# Nanobody recognition of a SUEL-type lectin domain

The target is a SUEL-type lectin domain-containing protein from Nothobranchius.

Target sequence: MASGLLFLLLLGIGGNMFSEAVSPIDHLIVCEDSMAELKCPQDQGIHVYYAVYGRHDTTTCSFGRPPSQLQNVTCFSFTKLITKNCNGKYNCRITASNSEFGDPCVGTYKYLDVAYSCMYPL

Starting nanobody, numbered sequentially along the chain: EVQLVESGGGLVQPGGSLTLSCAASGFTISSSNMAWYRQAPGKKRELVAGVTIFGKTGYMDSVKGRFTISRDNAKNSVYLQMNSLRAEDTAVYYCAAEDTDDPDLDYWGQGTLVTVSS

Co-folded model of the target and the binder:
Amino acid sequence: MASGLLFLLLLGIGGNMFSEAVSPIDHLIVCEDSMAELKCPQDQGIHVYYAVYGRHDTTTCSFGRPPSQLQNVTCFSFTKLITKNCNGKYNCRITASNSEFGDPCVGTYKYLDVAYSCMYPL
Amino acid sequence: EVQLVESGGGLVQPGGSLTLSCAASGFTISSSNMAWYRQAPGKKRELVAGVTIFGKTGYMDSVKGRFTISRDNAKNSVYLQMNSLRAEDTAVYYCAAEDTDDPDLDYWGQGTLVTVSS
């Protein structure tokens, strides 16, 4: 326990005084009508920070799409569905679709943007 | 006690501008996804704009290009700049916070009335 805390202090992570290691945040992008899997090691659980269905740029999930489907970069819908279904699991299959999340912007090709990390159980 | 307090609402003519502010107390917004909702009389509450814990923003279609959400974690505040206001923007506007450490915890403000009329 003391070694872990001292190690973090030696690395200069000043805001993290706790003994737990900082888990990297994974960003999973799932294009509309695609499936993907959030994955953690079997001894860790998924912790979702946010899930947003929409479009925030012109280049993500853009291959083969007409420009008219990519121009609305302020398309946004928060969802807790990913959090509710996936938090605490070591893997979780997700699908990005209007039927799952509603359509926040008709005519825009959308994607699901999930920010999560893997955490040990307390 | 956790509070979200909205301010900046009022009466404005079509084409005018307002800035709404949401001041948080009792928690730091740096751990929260923040949003503005609105509710017109007889209508469902709808998401207007949101900003994630990492600064990604989004808007409902009808306000795209006219409204801008921003967060200031140092001032523990969230803002909604509303330009080119229309009669259909008339509503009570609510600030909401979603805690990323406890996803079952949502905080809501009391609301601020925006009236757009000539």

All structures and binding effects described here come from computation, not measurement.

## 1. T57A

Binder Thr57, in CDR2, only grazes target Phe76. In the prediction, T57A seems not to matter for binding, and the starting design remains the incumbent. The candidate cannot be placed reliably, but the tie suggests that the threonine contributes little.

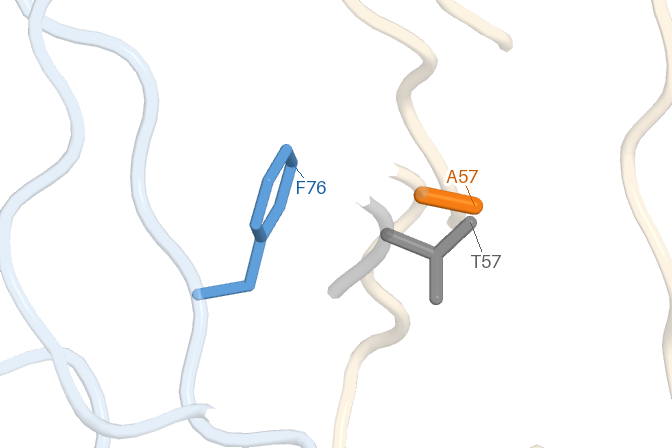
T57A beside target Phe76, with the old side chain gray, the new one orange and the target blue. Here and below, any dashes link polar atoms that lie close in one sampled model; the description keeps to bonds found in a majority of the models.

## 2. G50N+T52N+Y59L

In CDR2, Gly50 skims target Phe76 and Phe78, Thr52 rests against both rings and target Tyr50, and Tyr59 pairs its backbone with target Thr74. Set against the incumbent, the candidate's predicted affinity comes out behind. Its pose is uncertain. Two polar amides may suit this aromatic patch poorly, though Y59L could also be responsible.

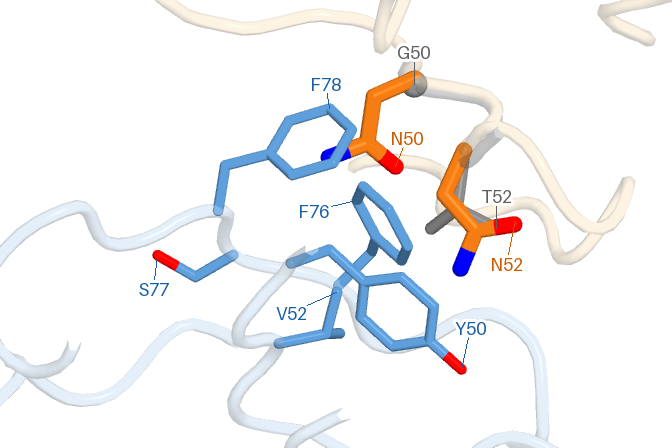
T52N+G50N laid onto the incumbent's pose, near target Tyr50, Phe76 and Phe78.

## 3. F54M+G58I

Phe54 of CDR2 lies against target Ile25, Tyr49, Tyr50 and Ala115, while binder Gly58 brushes target Thr74 and Phe76. The candidate's modelled affinity is seemingly lower than the incumbent's. No dependable structure shows why, but losing a ring and crowding the glycine site are both plausible costs.

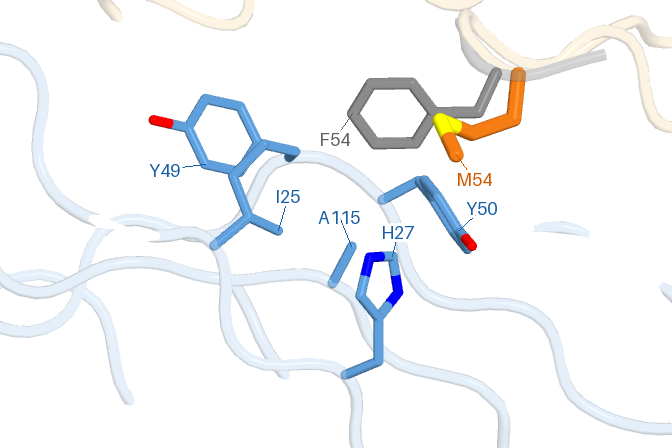
F54M among target Ile25, Tyr49, Tyr50 and Ala115.

## 4. N33F+Y59Q+T100L

Asn33 of CDR1 hydrogen-bonds to the backbone of target Tyr49 and touches Phe78. Binder Tyr59 meets target Thr74, and Thr100 of CDR3 contacts target Tyr49 and makes a backbone hydrogen bond to His47. Together, the mutations are predicted to hurt binding. The new contacts are unresolved, although phenylalanine cannot reproduce an amide's hydrogen bond.

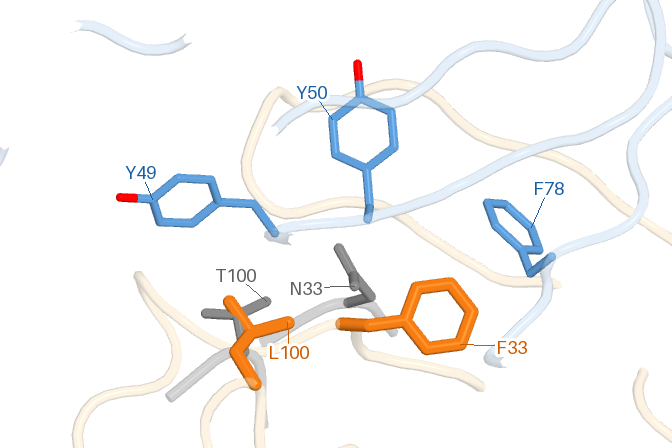
T100L+N33F with target Tyr49, Tyr50 and Phe78.

## 5. Y59W+D101S+P103Y

Binder Tyr59 sits on target Thr74. In CDR3, Asp101 grazes target His47, and Pro103 touches target Thr83 and forms a backbone hydrogen bond to Lys80. Computed affinity comes out even with that of the incumbent, which stays. Both backbone bonds disappear, but the tryptophan still touches target Thr74, and the new tyrosine reaches Lys84 as well as Thr83. Added packing may offset the lost bonds.

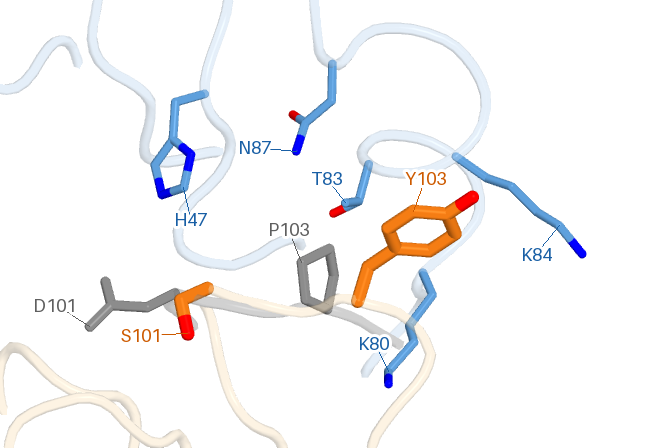
P103Y+D101S near target His47, Lys80, Thr83 and Lys84.

## 6. M34R+D101S

Met34 of CDR1 and Asp101 of CDR3 make only glancing contact, with target Phe78 and His47 respectively. Predicted affinity is seemingly about the same as the incumbent's, and neither mutation is kept. The pose is unreliable, but the result fits a peripheral role for both side chains.

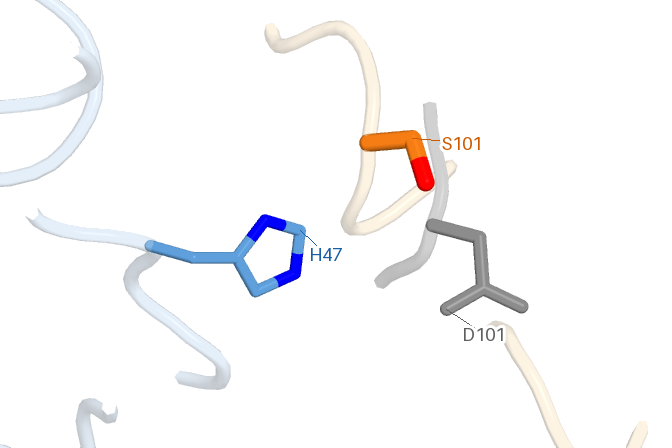
D101S beside target His47.

## 7. Y59H

Binder Tyr59 leans on target Thr74, and their backbones share a hydrogen bond. By the calculation, Y59H seems to help binding, and this candidate becomes the incumbent. The histidine only skims target Thr74, Cys75 and Phe76. The gain belongs to this one mutation, yet the contacts do not explain it.

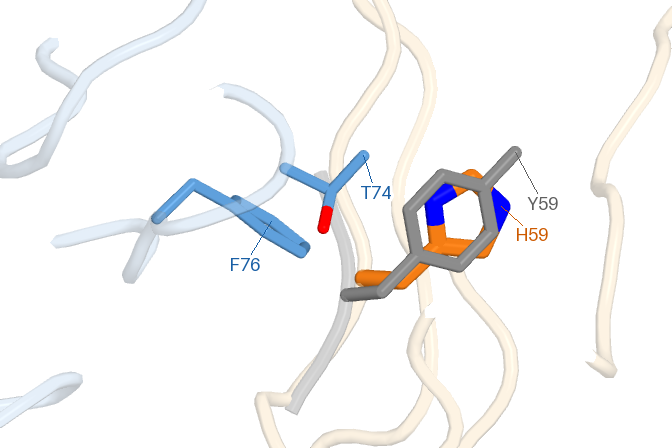
Y59H with target Thr74 and Phe76.

## 8. S30R+N33H+T100V

In CDR1, Ser30 has no steady partner and Asn33 bonds to the backbone of target Tyr49. Binder Thr100 engages target His47 and Tyr49. Against the incumbent, expected affinity comes out far behind, with no trustworthy pose. This is the second losing candidate to replace Asn33, which hints that its bond matters, though neither isolates the position.

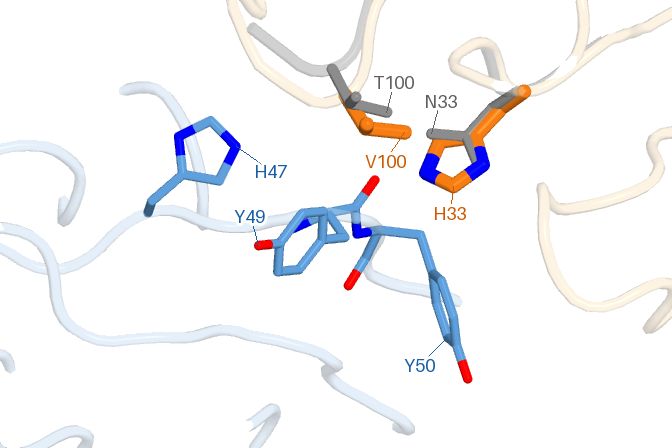
N33H+T100V laid onto the incumbent's pose, near target His47, Tyr49 and Tyr50.

## 9. K56L+T100V

Lys56 of CDR2 forms a salt bridge with target Asp113 and a hydrogen bond to Tyr50. Binder Thr100 rests on target Tyr49 and has a backbone bond to His47. The candidate's modelled affinity is much higher, and it becomes the incumbent.

Binder Leu56 nestles against target Tyr50, His56 and Phe76. The valine keeps the Tyr49 contact without the backbone bond. Binder Thr52 and Asp61 pick up target Phe76 and Cys105 respectively, while binder Ile53 loses its packing against target Tyr49. Covering aromatic surface may be worth more than a salt bridge, whose charges must shed water to pair, but the two mutations' shares cannot be separated.

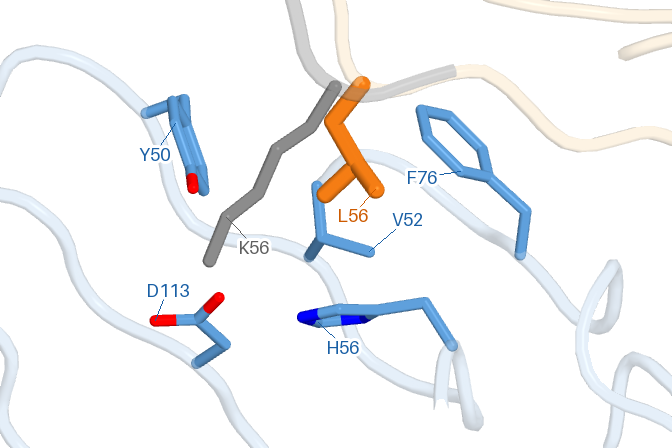
K56L among target Tyr50, His56, Phe76 and Asp113.

## 10. M34L+E98W+D101N

Glu98 of CDR3 lies against target Lys80 without forming a salt bridge. Binder Met34 and Asp101 graze target Phe78 and His47. The combination is predicted to help binding, and all three mutations are carried forward.

Binder Trp98 spans target Phe78 and Lys80, whereas the leucine stays marginal and the asparagine has no steady contact. An indole can cover both a ring and a lysine's hydrocarbon stem, making E98W the likeliest contributor, although it is not tested alone.

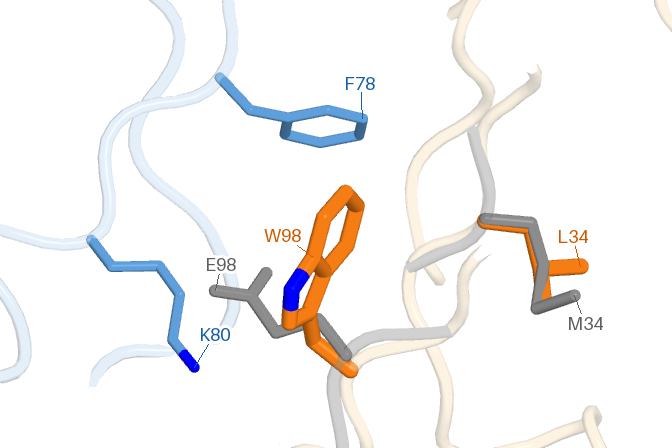
E98W+M34L with target Phe78 and Lys80.

## 11. H59Y+W98E

In the incumbent, His59 now packs against target Thr74, with a bond between backbones and a second hydrogen bond. Binder Trp98 covers target Phe78 and Lys80. With both restored to their starting residues, computed affinity comes out behind. The tyrosine touches Thr74 without either bond, and the glutamate reaches only Lys80. Either loss could account for the decline.

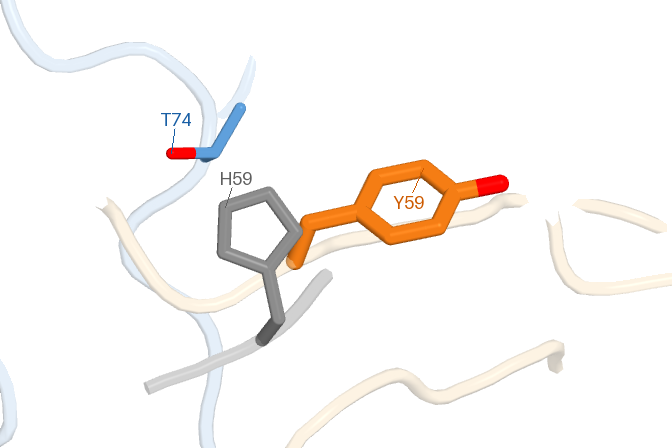
H59Y beside target Thr74.

## 12. F54L

Binder Phe54 contacts target Ile25, Tyr49 and Tyr50. The F54L candidate's predicted affinity is seemingly unchanged, so the incumbent stands. The leucine retains Ile25 and Tyr50, while binder Leu56 trades target Tyr50 for Val52. A suitably shaped aliphatic side chain appears able to stand in for the ring.

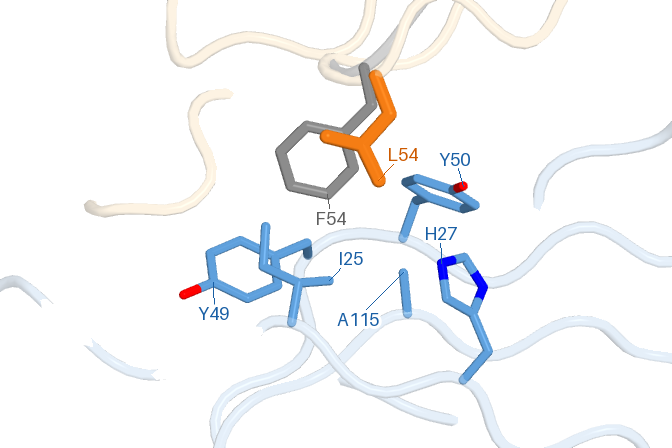
F54L among target Ile25, Tyr49 and Tyr50.

## 13. L56V+H59F

Binder Leu56 touches target Tyr50, His56 and Phe76, and binder His59 bonds twice to target Thr74. In the model, the pair seems to hurt binding severely. The valine reaches only target His56, and the phenylalanine keeps the backbone bond but loses the other. Binder Phe54 gains target Ala115. Valine is probably too short to span the three rings, though the lost hydrogen bond may also count.

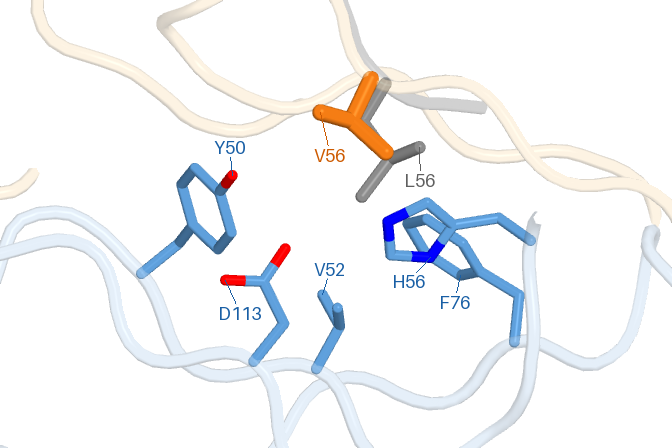
L56V with target Tyr50, His56 and Phe76.

## 14. A35F+G58F+H59F

Ala35 of CDR1 touches target Phe78. In CDR2, Gly58 skims target Thr74 and Phe76, and His59 bonds to that threonine. Set against the incumbent, expected affinity comes out behind.

Binder Phe58 meets target Val52, His56, Phe76 and Phe78, but the pose shifts and binder Phe59 makes neither bond to target Thr74. Binder Asn33, Thr52 and Leu56 lose target Phe78, Phe76 and Tyr50 respectively. The added bulk seems to make new contacts at the expense of established ones.

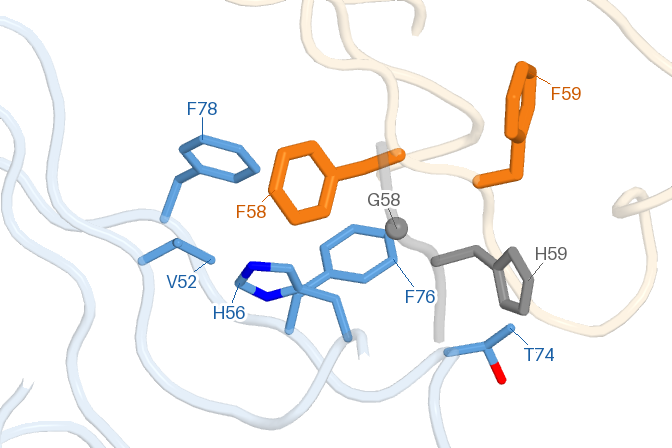
G58F+H59F near target Val52, His56, Thr74, Phe76 and Phe78.

## 15. T52W+L56H

Binder Thr52 and Leu56 share target Tyr50 and Phe76, and also touch Phe78 and His56 respectively. The candidate's computed affinity is far lower than the incumbent's. No reliable pose emerges. Tryptophan may overfill the threonine's space, and histidine may be too polar to replace the leucine.

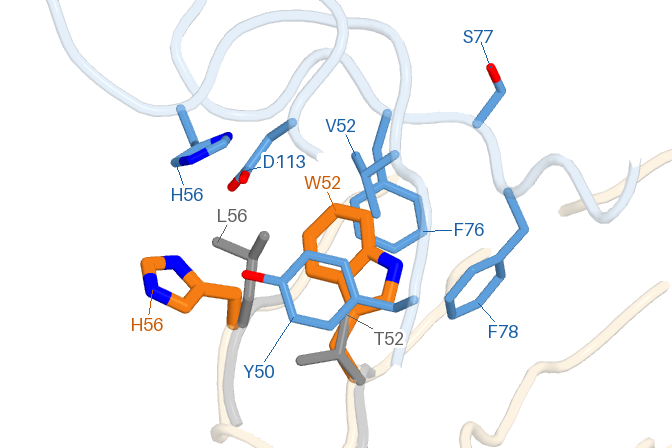
T52W+L56H laid onto the incumbent's pose, among target Tyr50, His56, Phe76 and Phe78.

## 16. T57A

Binder Thr57 still only brushes target Phe76. In this background, T57A is again predicted not to matter for binding, and it is not adopted. Alanine keeps the faint contact, while binder Lys64 gains target Asn72 and binder Leu56 loses target Phe76. The threonine's hydroxyl appears dispensable.

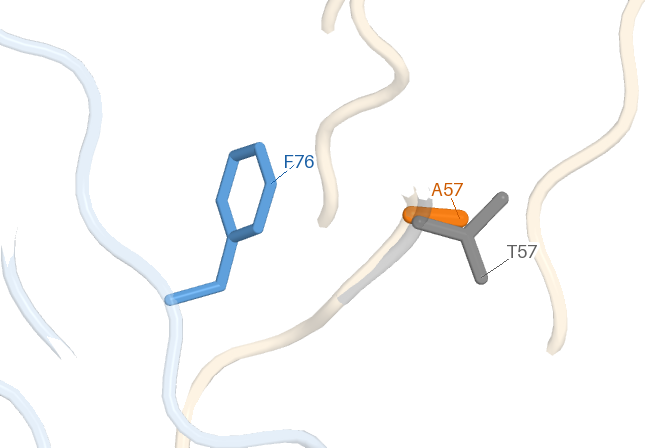
T57A beside target Phe76.

## 17. I53V+H59Y+D106E

In CDR2, Ile53 grazes target Tyr49 and Tyr50, and His59 bonds to target Thr74. Asp106 of CDR3 forms a salt bridge with target Lys80. Modelled affinity comes out behind the incumbent's.

The valine remains marginal and the glutamate preserves the bridge, but the tyrosine keeps only the backbone bond. Binder Leu47 and Thr52 lose target Phe76, although new hydrogen bonds reach target Asn72 and His47. H59Y is the likeliest cause, given that histidine outranks tyrosine in candidate 7.

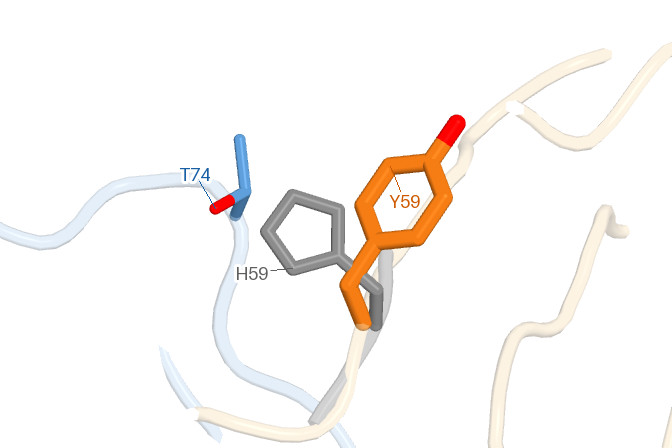
H59Y with target Thr74.

## 18. G58M

Binder Gly58 lies just within reach of target Thr74 and Phe76. With G58M, predicted affinity is much lower than the incumbent's. The methionine contacts target Val52, Phe76 and Phe78, and nearby binder residues gain contacts too. However, binder Asn33 and Ala35 lose target Phe78, and binder Thr52 loses target Phe76. A large side chain here probably wedges the surfaces apart, consistent with the losing isoleucine and phenylalanine candidates.

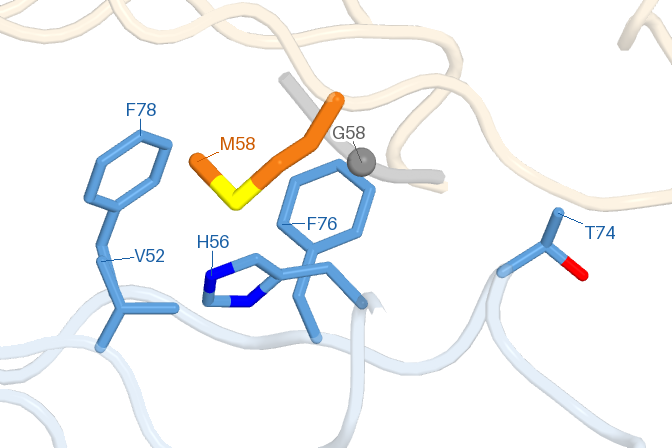
G58M among target Val52, Phe76 and Phe78.

## The best design and the target's preferences

The best design is candidate 10, which carries M34L+K56L+Y59H+E98W+T100V+D101N. It is predicted to bind far better than the start, and its interface is confidently modelled.

Final sequence: EVQLVESGGGLVQPGGSLTLSCAASGFTISSSNLAWYRQAPGKKRELVAGVTIFGLTGHMDSVKGRFTISRDNAKNSVYLQMNSLRAEDTAVYYCAAWDVNDPDLDYWGQGTLVTVSS

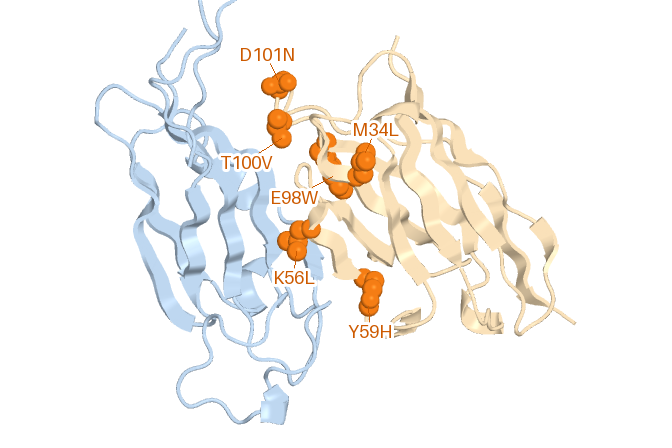
The final complex, with the target pale blue, the binder pale orange and the side chains that differ from the start as orange spheres.

The predictions favor a binder that closely covers target Tyr49, Tyr50, Phe76 and Phe78. On the binder, that means leucine at 56, tryptophan at 98 and phenylalanine or leucine at 54, alongside compact Ala35, Thr52 and Val100. Support for Leu56 and Trp98 comes from combined mutations.

Around this patch, the favored design keeps polar partners. Binder His59, preferred over tyrosine in a direct comparison, meets target Thr74. Binder Asn33 bonds to the backbone of target Tyr49, binder Asp61 to target Asn72, and binder Pro103 and Asp106 to target Lys80. Binder positions 34, 57 and 101 appear tolerant.

The predictions argue most directly against bulk at binder Gly58. With less certainty, they also disfavor enlarging Thr52, replacing Asn33, or putting a shorter or polar residue at 56. Added hydrophobic surface seems to pay only where it leaves the neighboring contacts seated.